Engineer: The site on this HEAT repeat protein from the PVC group sets hydrophobic helix residues among polar and acidic ones. A nanobody has to cover the greasy surface while accommodating the charges around it.

The target sequence is: MSQSHRKYEEIGEWSHEVVERALRDDDTEVLLRAVIGVSMHHDDWRYAQGLCVRLSTHHHFNVRGNAVLGFGHIARVHQQLDRATVQPIIEAALRDTNDYIRGHGHDAADDTAHFLGWSYDEKPVA

The starting nanobody is: DVQLVESGGGLVQPGGSLRLSCAASESSFIRSDMAWYRQGPGEQRELVAVILLGGVTAYADSVKGRFTISRDNAKNMVYLLMSNLRPEDTAVYYCNRFTRRPWGQGTQVTVSS

Here is the predicted structure of the unmutated complex.
Amino acid sequence: MSQSHRKYEEIGEWSHEVVERALRDDDTEVLLRAVIGVSMHHDDWRYAQGLCVRLSTHHHFNVRGNAVLGFGHIARVHQQLDRATVQPIIEAALRDTNDYIRGHGHDAADDTAHFLGWSYDEKPVA
Amino acid sequence: DVQLVESGGGLVQPGGSLRLSCAASESSFIRSDMAWYRQGPGEQRELVAVILLGGVTAYADSVKGRFTISRDNAKNMVYLLMSNLRPEDTAVYYCNRFTRRPWGQGTQVTVSS
Repeated sequence: MSQSHRKYEEIGEWSHEVVERALRDDDTEVLLRAVIGVSMHHDDWRYAQGLCVRLSTHHHFNVRGNAVLGFGHIARVHQQLDRATVQPIIEAALRDTNDYIRGHGHDAADDTAHFLGWSYDEKPVA
Repeated sequence: DVQLVESGGGLVQPGGSLRLSCAASESSFIRSDMAWYRQGPGEQRELVAVILLGGVTAYADSVKGRFTISRDNAKNMVYLLMSNLRPEDTAVYYCNRFTRRPWGQGTQVTVSS
């Protein structure tokens, strides 16, 4: 690069090749940006869901939390998710001992309830 | 509940700069991913910038190279430094965790000559 400045990280487009490389390399910073961008903007909801499912068990808490929140983004943008696959993941997040994961789970549960009509058994904790 | 107070907006000429501040009432709130959103006249609210708890940042294309999000966890503060402002940046700016609930009143930024 002839310039010294770095390209700003974009919230938008993510190529499958970049994402797959980040997955192979376990590149946490790229995966964090990718899960957000893909869940918010990717045209193929099945691809976006698959990425979020895969990253929902990632060792890094930011990646896991944003994968769970990503289901909410997909529900809002596409009004489509595979309930049998996704709802158990959100329910597990709602019971997670980590406050970060529970918060993202709550937001995903709210979005899937609002946009897809899903119901959750867990009562709100005051 | 947690409250967020946005401040730092105002009237500025094109090409000017402003720094927006977001103060959280509780440290548990600021220990999450934080974002700035904006809503211009007649427009939908859009994500402008996000800063994750680990420090990773991301920006909308419309503000790339002009805006910088930062945080001071010791002070429970999130900032948005806006440079080279344009009339299309006119909006109410909102700080929130990187989710959709709840929204504060926001801070108005007007870019006009």

Analyst: All structures and effects on binding here are computed, and none has been checked by experiment. Numbering runs sequentially along each chain, without an antibody scheme.

Engineer: What does A58D do in the binder's CDR2?

Analyst: It is predicted to weaken binding greatly. A58 only grazes target I11, and with aspartate no reliable pose emerges. A negative charge probably sits badly beside that hydrophobic residue and the target's acidic E9 and E10.

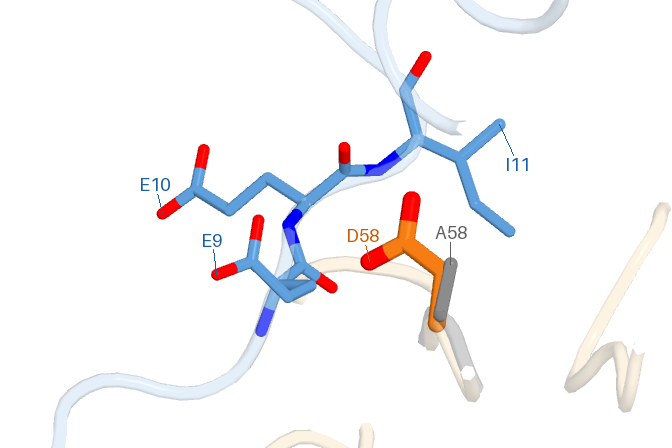
A58D overlaid on the earlier pose near target E9, E10 and I11, with the old side chain gray, the new one orange and target residues blue. In every panel, a dashed line is a polar contact in that particular model; the text goes by what most predictions agree on, which may be fewer bonds.

Engineer: And L52P, in the same loop?

Analyst: The modelled interaction gets far weaker. Binder L52 rests against target L32 and I36, whereas the proline candidate has no dependable placement. Proline may both shorten that hydrophobic reach and distort the backbone.

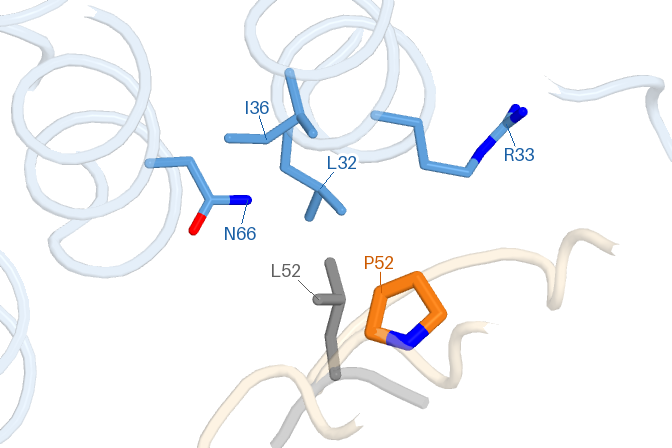
L52P with target L32, R33, I36 and N66.

Engineer: How does F98Q fare in CDR3?

Analyst: It is predicted to be severely damaging. The binder's phenylalanine lies against target I36, M40 and L69, and the glutamine candidate cannot be docked with confidence. A polar amide is probably a poor partner for that greasy patch.

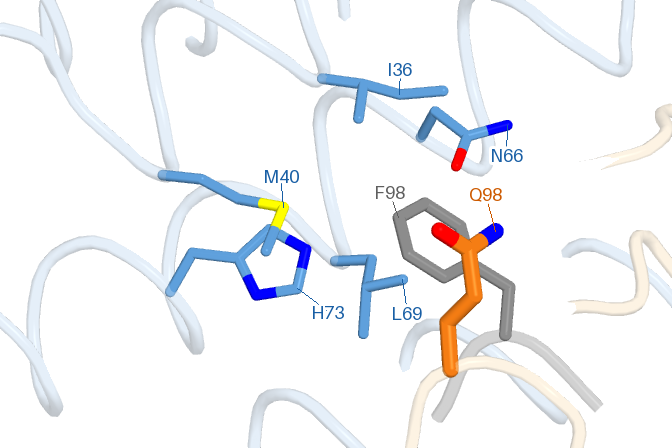
F98Q overlaid on the earlier pose, with target I36, M40, N66, L69 and H73.

Engineer: What about its neighbor, with R97Y?

Analyst: That is predicted to be tolerated, with essentially no difference. Binder R97 forms a salt bridge with target D107, while tyrosine finds no lasting partner. New packing of binder A58 on target I11 and binder K64 on target E10 may compensate. The starting design stays.

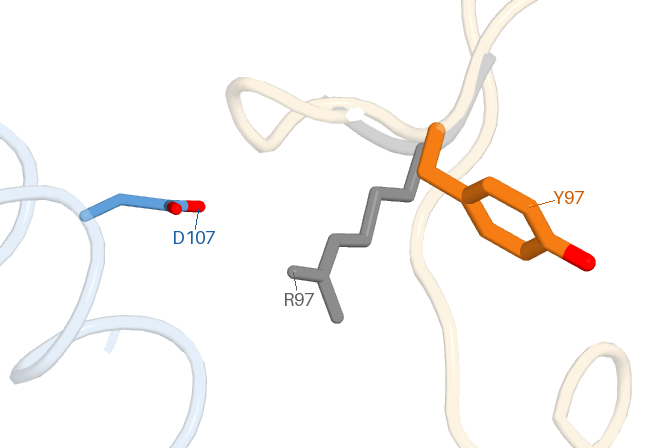
R97Y with target D107.

Engineer: What happens with V56F in CDR2?

Analyst: Predicted binding weakens sharply. The binder's valine nestles against target E29, L32 and R33, and phenylalanine leaves the pose uncertain. The ring may be too bulky for that space.

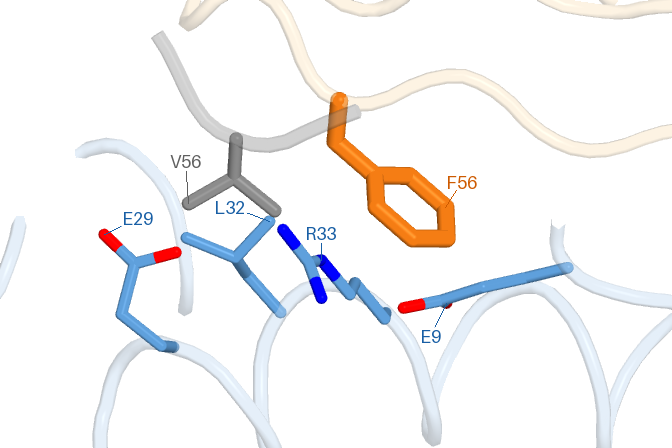
V56F with target E9, E29, L32 and R33.

Engineer: And D33P in CDR1?

Analyst: The modelled interaction becomes much weaker. Binder D33 hydrogen bonds to target N66 and Y100 and leans on the latter. Proline's side chain cannot make those bonds, which may be why no convincing pose appears.

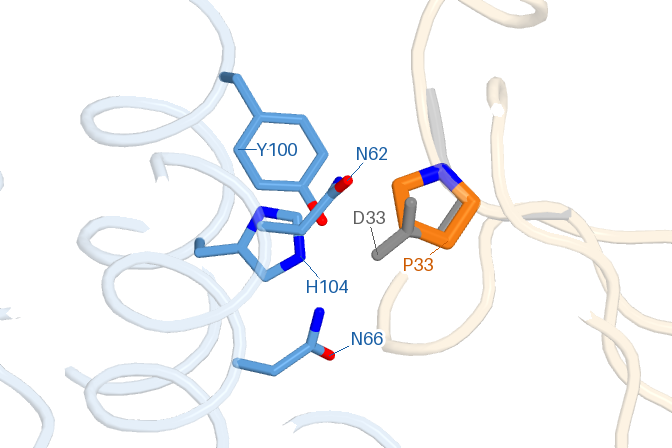
D33P overlaid on the earlier pose, with target N62, N66, Y100 and H104.

Engineer: What does S28I do, also in CDR1?

Analyst: It is predicted to strengthen binding. Neither serine nor isoleucine keeps a steady hold on the target, and binder L52 loses its packing on target I36, so the contacts do not explain the gain. This candidate becomes the best design so far.

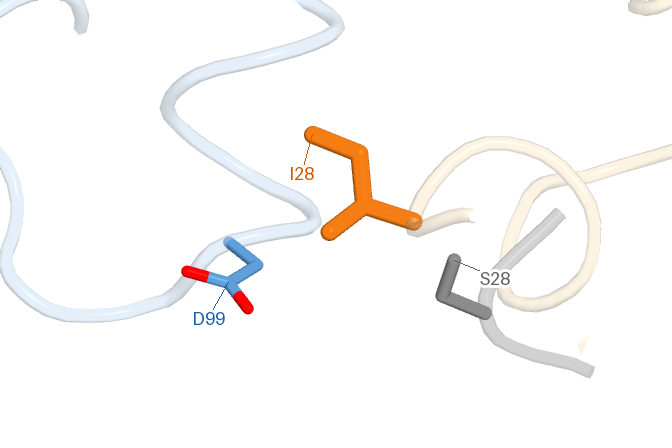
S28I with target D99.

Engineer: With S28I in place, how does G54L do in CDR2?

Analyst: The modelled interaction gets weaker. The glycine brushes target F61 and N62, and leucine only skims L32, H60 and N62. Binder L52 regains target I36 but loses N62, and binder V56 leaves target L32. The added side chain seems to unsettle its neighbors while contributing little itself.

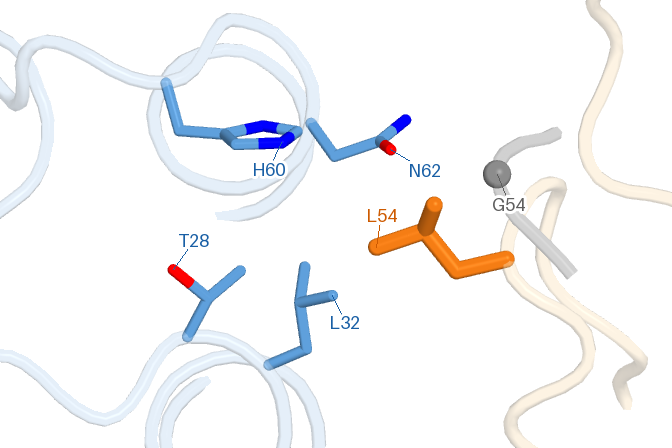
G54L with target T28, L32, H60 and N62.

Engineer: What about F98Q on the S28I background?

Analyst: Here it is predicted to weaken binding. The phenylalanine contacts target I36 and M40, while glutamine lies against L69 instead. The pose moves, and binder framework residue L47 loses target I11. This again suggests that the patch prefers a nonpolar partner.

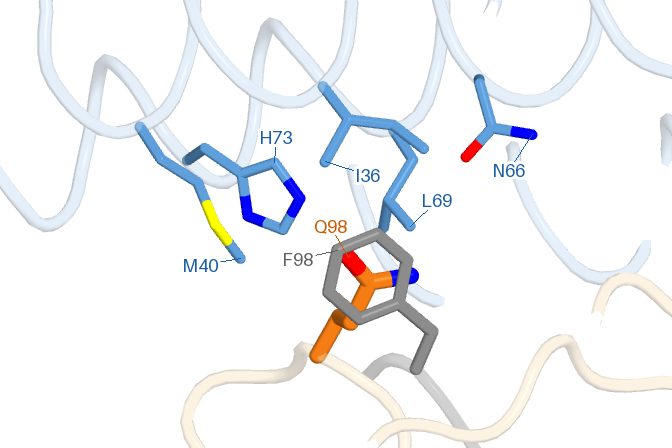
F98Q with target I36, M40, N66, L69 and H73.

Engineer: And a polar residue at binder position 54, G54N?

Analyst: That is predicted to be very damaging. Glycine's light touch on target F61 and N62 gives way to an unresolved pose. Asparagine could offer hydrogen bonds, but they apparently do not make up for replacing glycine.

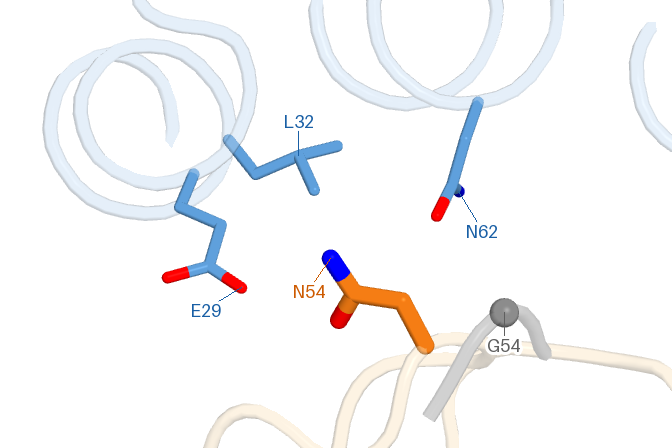
G54N with target E29, L32 and N62.

Engineer: How does G54I compare?

Analyst: The modelled interaction is far weaker than for the best design so far. Glycine fits beside target F61 and N62, but isoleucine yields no trustworthy pose. Since polar and nonpolar replacements both lose ground, the loop probably needs glycine's small size or backbone freedom.

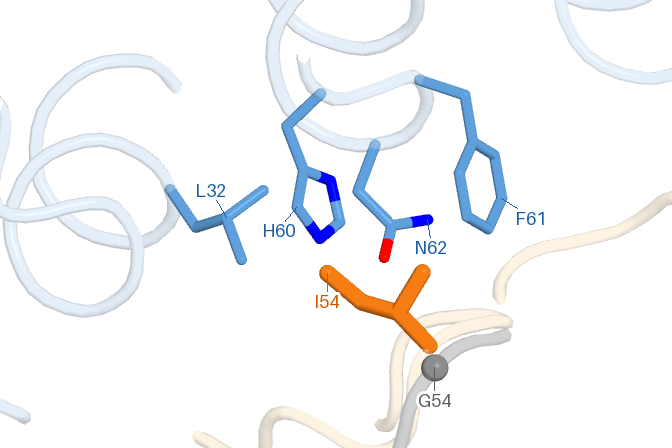
G54I overlaid on the earlier pose, with target L32, H60, F61 and N62.

Engineer: What comes of T99V in CDR3?

Analyst: It is predicted to be damaging. Binder T99 hardly reaches target L69, while valine packs against both L69 and D107. However, binder R100 loses its salt bridge to target D111. The extra packing may not repay that loss, and valine has no hydroxyl to offer this acidic neighborhood.

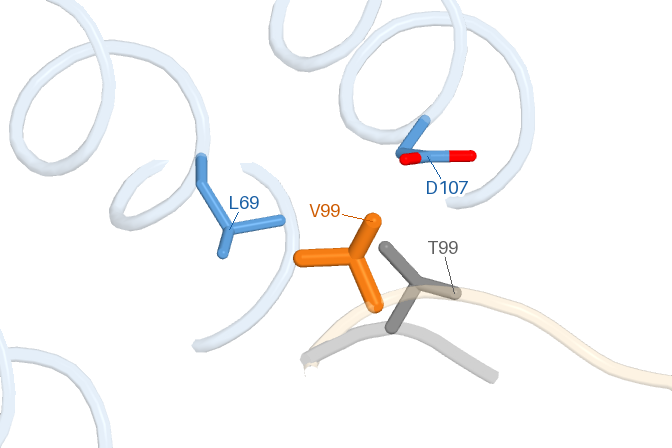
T99V with target L69 and D107.

Engineer: And D33Y in CDR1?

Analyst: Predicted binding falls steeply. In the best design so far, binder D33 hydrogen bonds to target N66, Y100 and H104, and with tyrosine no credible pose is found. Together with the proline result, this suggests that the spot needs a compact hydrogen bond acceptor.

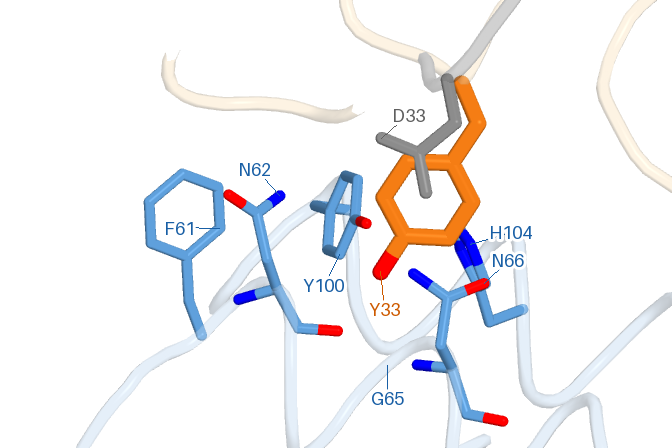
D33Y overlaid on the earlier pose, with target F61, N62, G65, N66, Y100 and H104.

Engineer: What does L52F do in CDR2?

Analyst: The modelled interaction gets stronger. Leucine sits against target L32 and N62, whereas phenylalanine spans L32 and I36. Binder L53 also gains a backbone hydrogen bond to target N62, and binder V56 settles onto target E29. The ring probably covers the hydrophobic helix face more fully. The best design so far is now S28I+L52F.

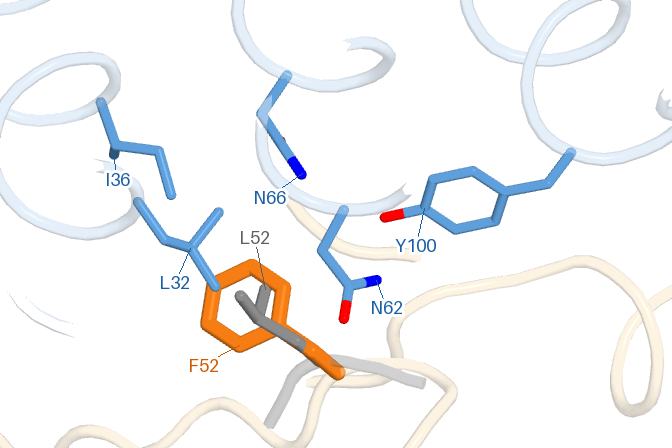
L52F with target L32, I36, N62, N66 and Y100.

Engineer: On that design, what about F98L in CDR3?

Analyst: It is predicted to be advantageous. Phenylalanine now packs only on target I36, while leucine lightly touches I36, M40, N66, L69 and H73. Binder L53 loses its backbone bond to target N62, so the contacts do not clearly explain the gain. Leucine may fit more easily while staying nonpolar, unlike glutamine. This change is carried forward too.

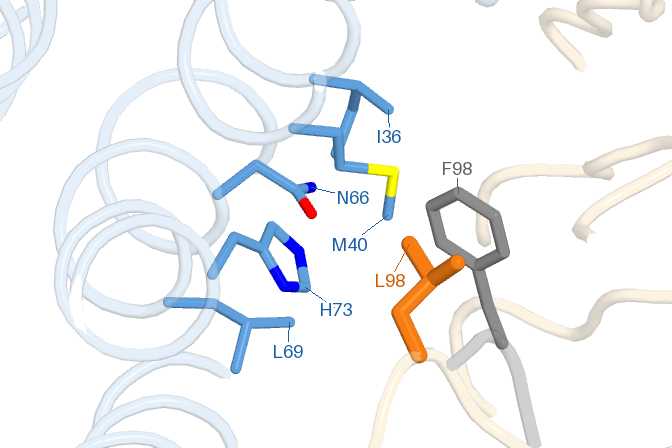
F98L with target I36, M40, N66, L69 and H73.

Engineer: How does R97H fare next door?

Analyst: It is predicted to weaken binding. Arginine's salt bridge to target D107 becomes a faint touch from the shorter, mostly neutral histidine. Binder G54 gains a backbone hydrogen bond to target N62 and binder R100 packs against target D111, but binder A58 loses target I11. Tyrosine gave up the same bridge at no apparent cost on the starting design, so the surrounding contacts probably matter too.

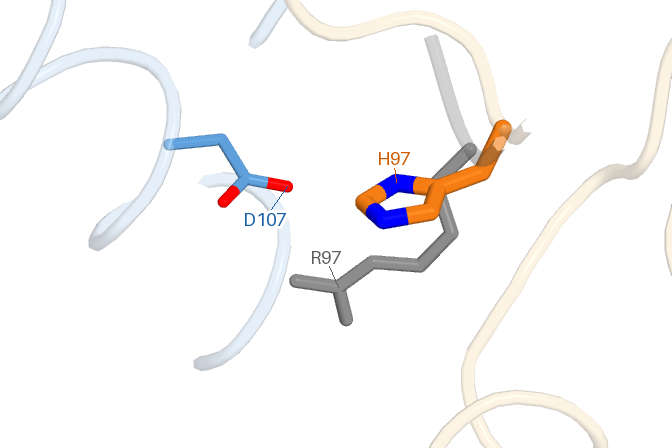
R97H with target D107.

Engineer: And A58N in CDR2?

Analyst: The modelled interaction gets much weaker. Alanine packs against target I11 and R33, but asparagine keeps only R33, and the binder shifts. Binder F52 loses target N66, and binder Y59 loses its backbone hydrogen bond to target E10, although binder D61 is no longer close to the like charge of target E9. Asparagine is neutral and still fares badly, so size or polarity may also underlie the aspartate result.

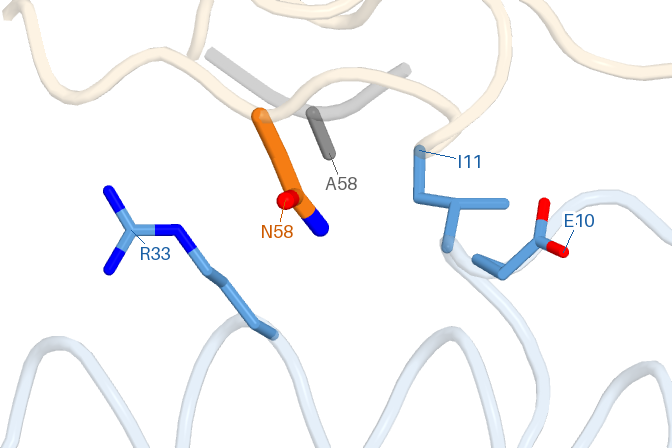
A58N with target E10, I11 and R33.

Engineer: Which design comes out best overall?

Analyst: S28I+L52F+F98L, which has a confidently modelled interface and is predicted to bind far more strongly than the starting nanobody.

Its sequence is: DVQLVESGGGLVQPGGSLRLSCAASESIFIRSDMAWYRQGPGEQRELVAVIFLGGVTAYADSVKGRFTISRDNAKNMVYLLMSNLRPEDTAVYYCNRLTRRPWGQGTQVTVSS

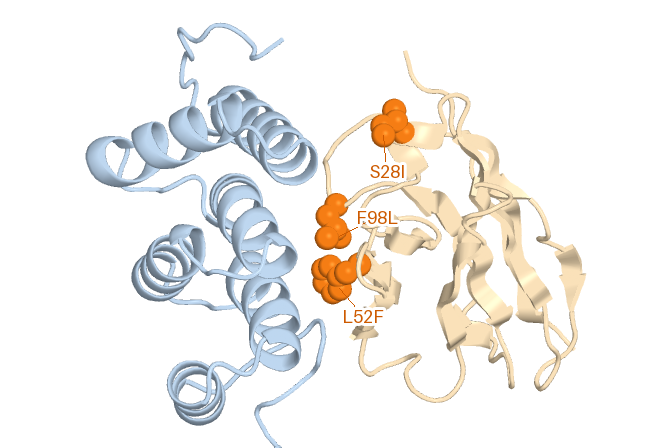
The whole final complex, with the target pale blue, the binder pale orange and the side chains that differ from the start as orange spheres.

Engineer: So what does this target want from a binder?

Analyst: The predictions favor nonpolar side chains of the right size over its hydrophobic surface. That means binder F52 on target L32 and I36, binder L47 on target I11 and M40, and leucine at binder position 98. Small residues suit the rest of this stretch of CDR2: G54, V56 against target E29 and L32, and A58 against target I11 and R33. Isoleucine is favored at binder position 28, for reasons that remain unclear.

On the polar side, they favor binder D33 hydrogen bonding to target N66, Y100 and H104. Binder T57 and Y59 add backbone bonds to target R33 and E10. Positive side chains meet the acidic residues, with binder R97, R100 and R101 facing target D107, D110 and D111, and binder K64 pairing with target E10, though the R97 bridge was dispensable in one candidate.

In the binder, the predictions argue against proline at 33 or 52, a large ring at 33 or 56, replacing G54, aspartate or asparagine at 58, histidine at 97, glutamine at 98 and valine at 99.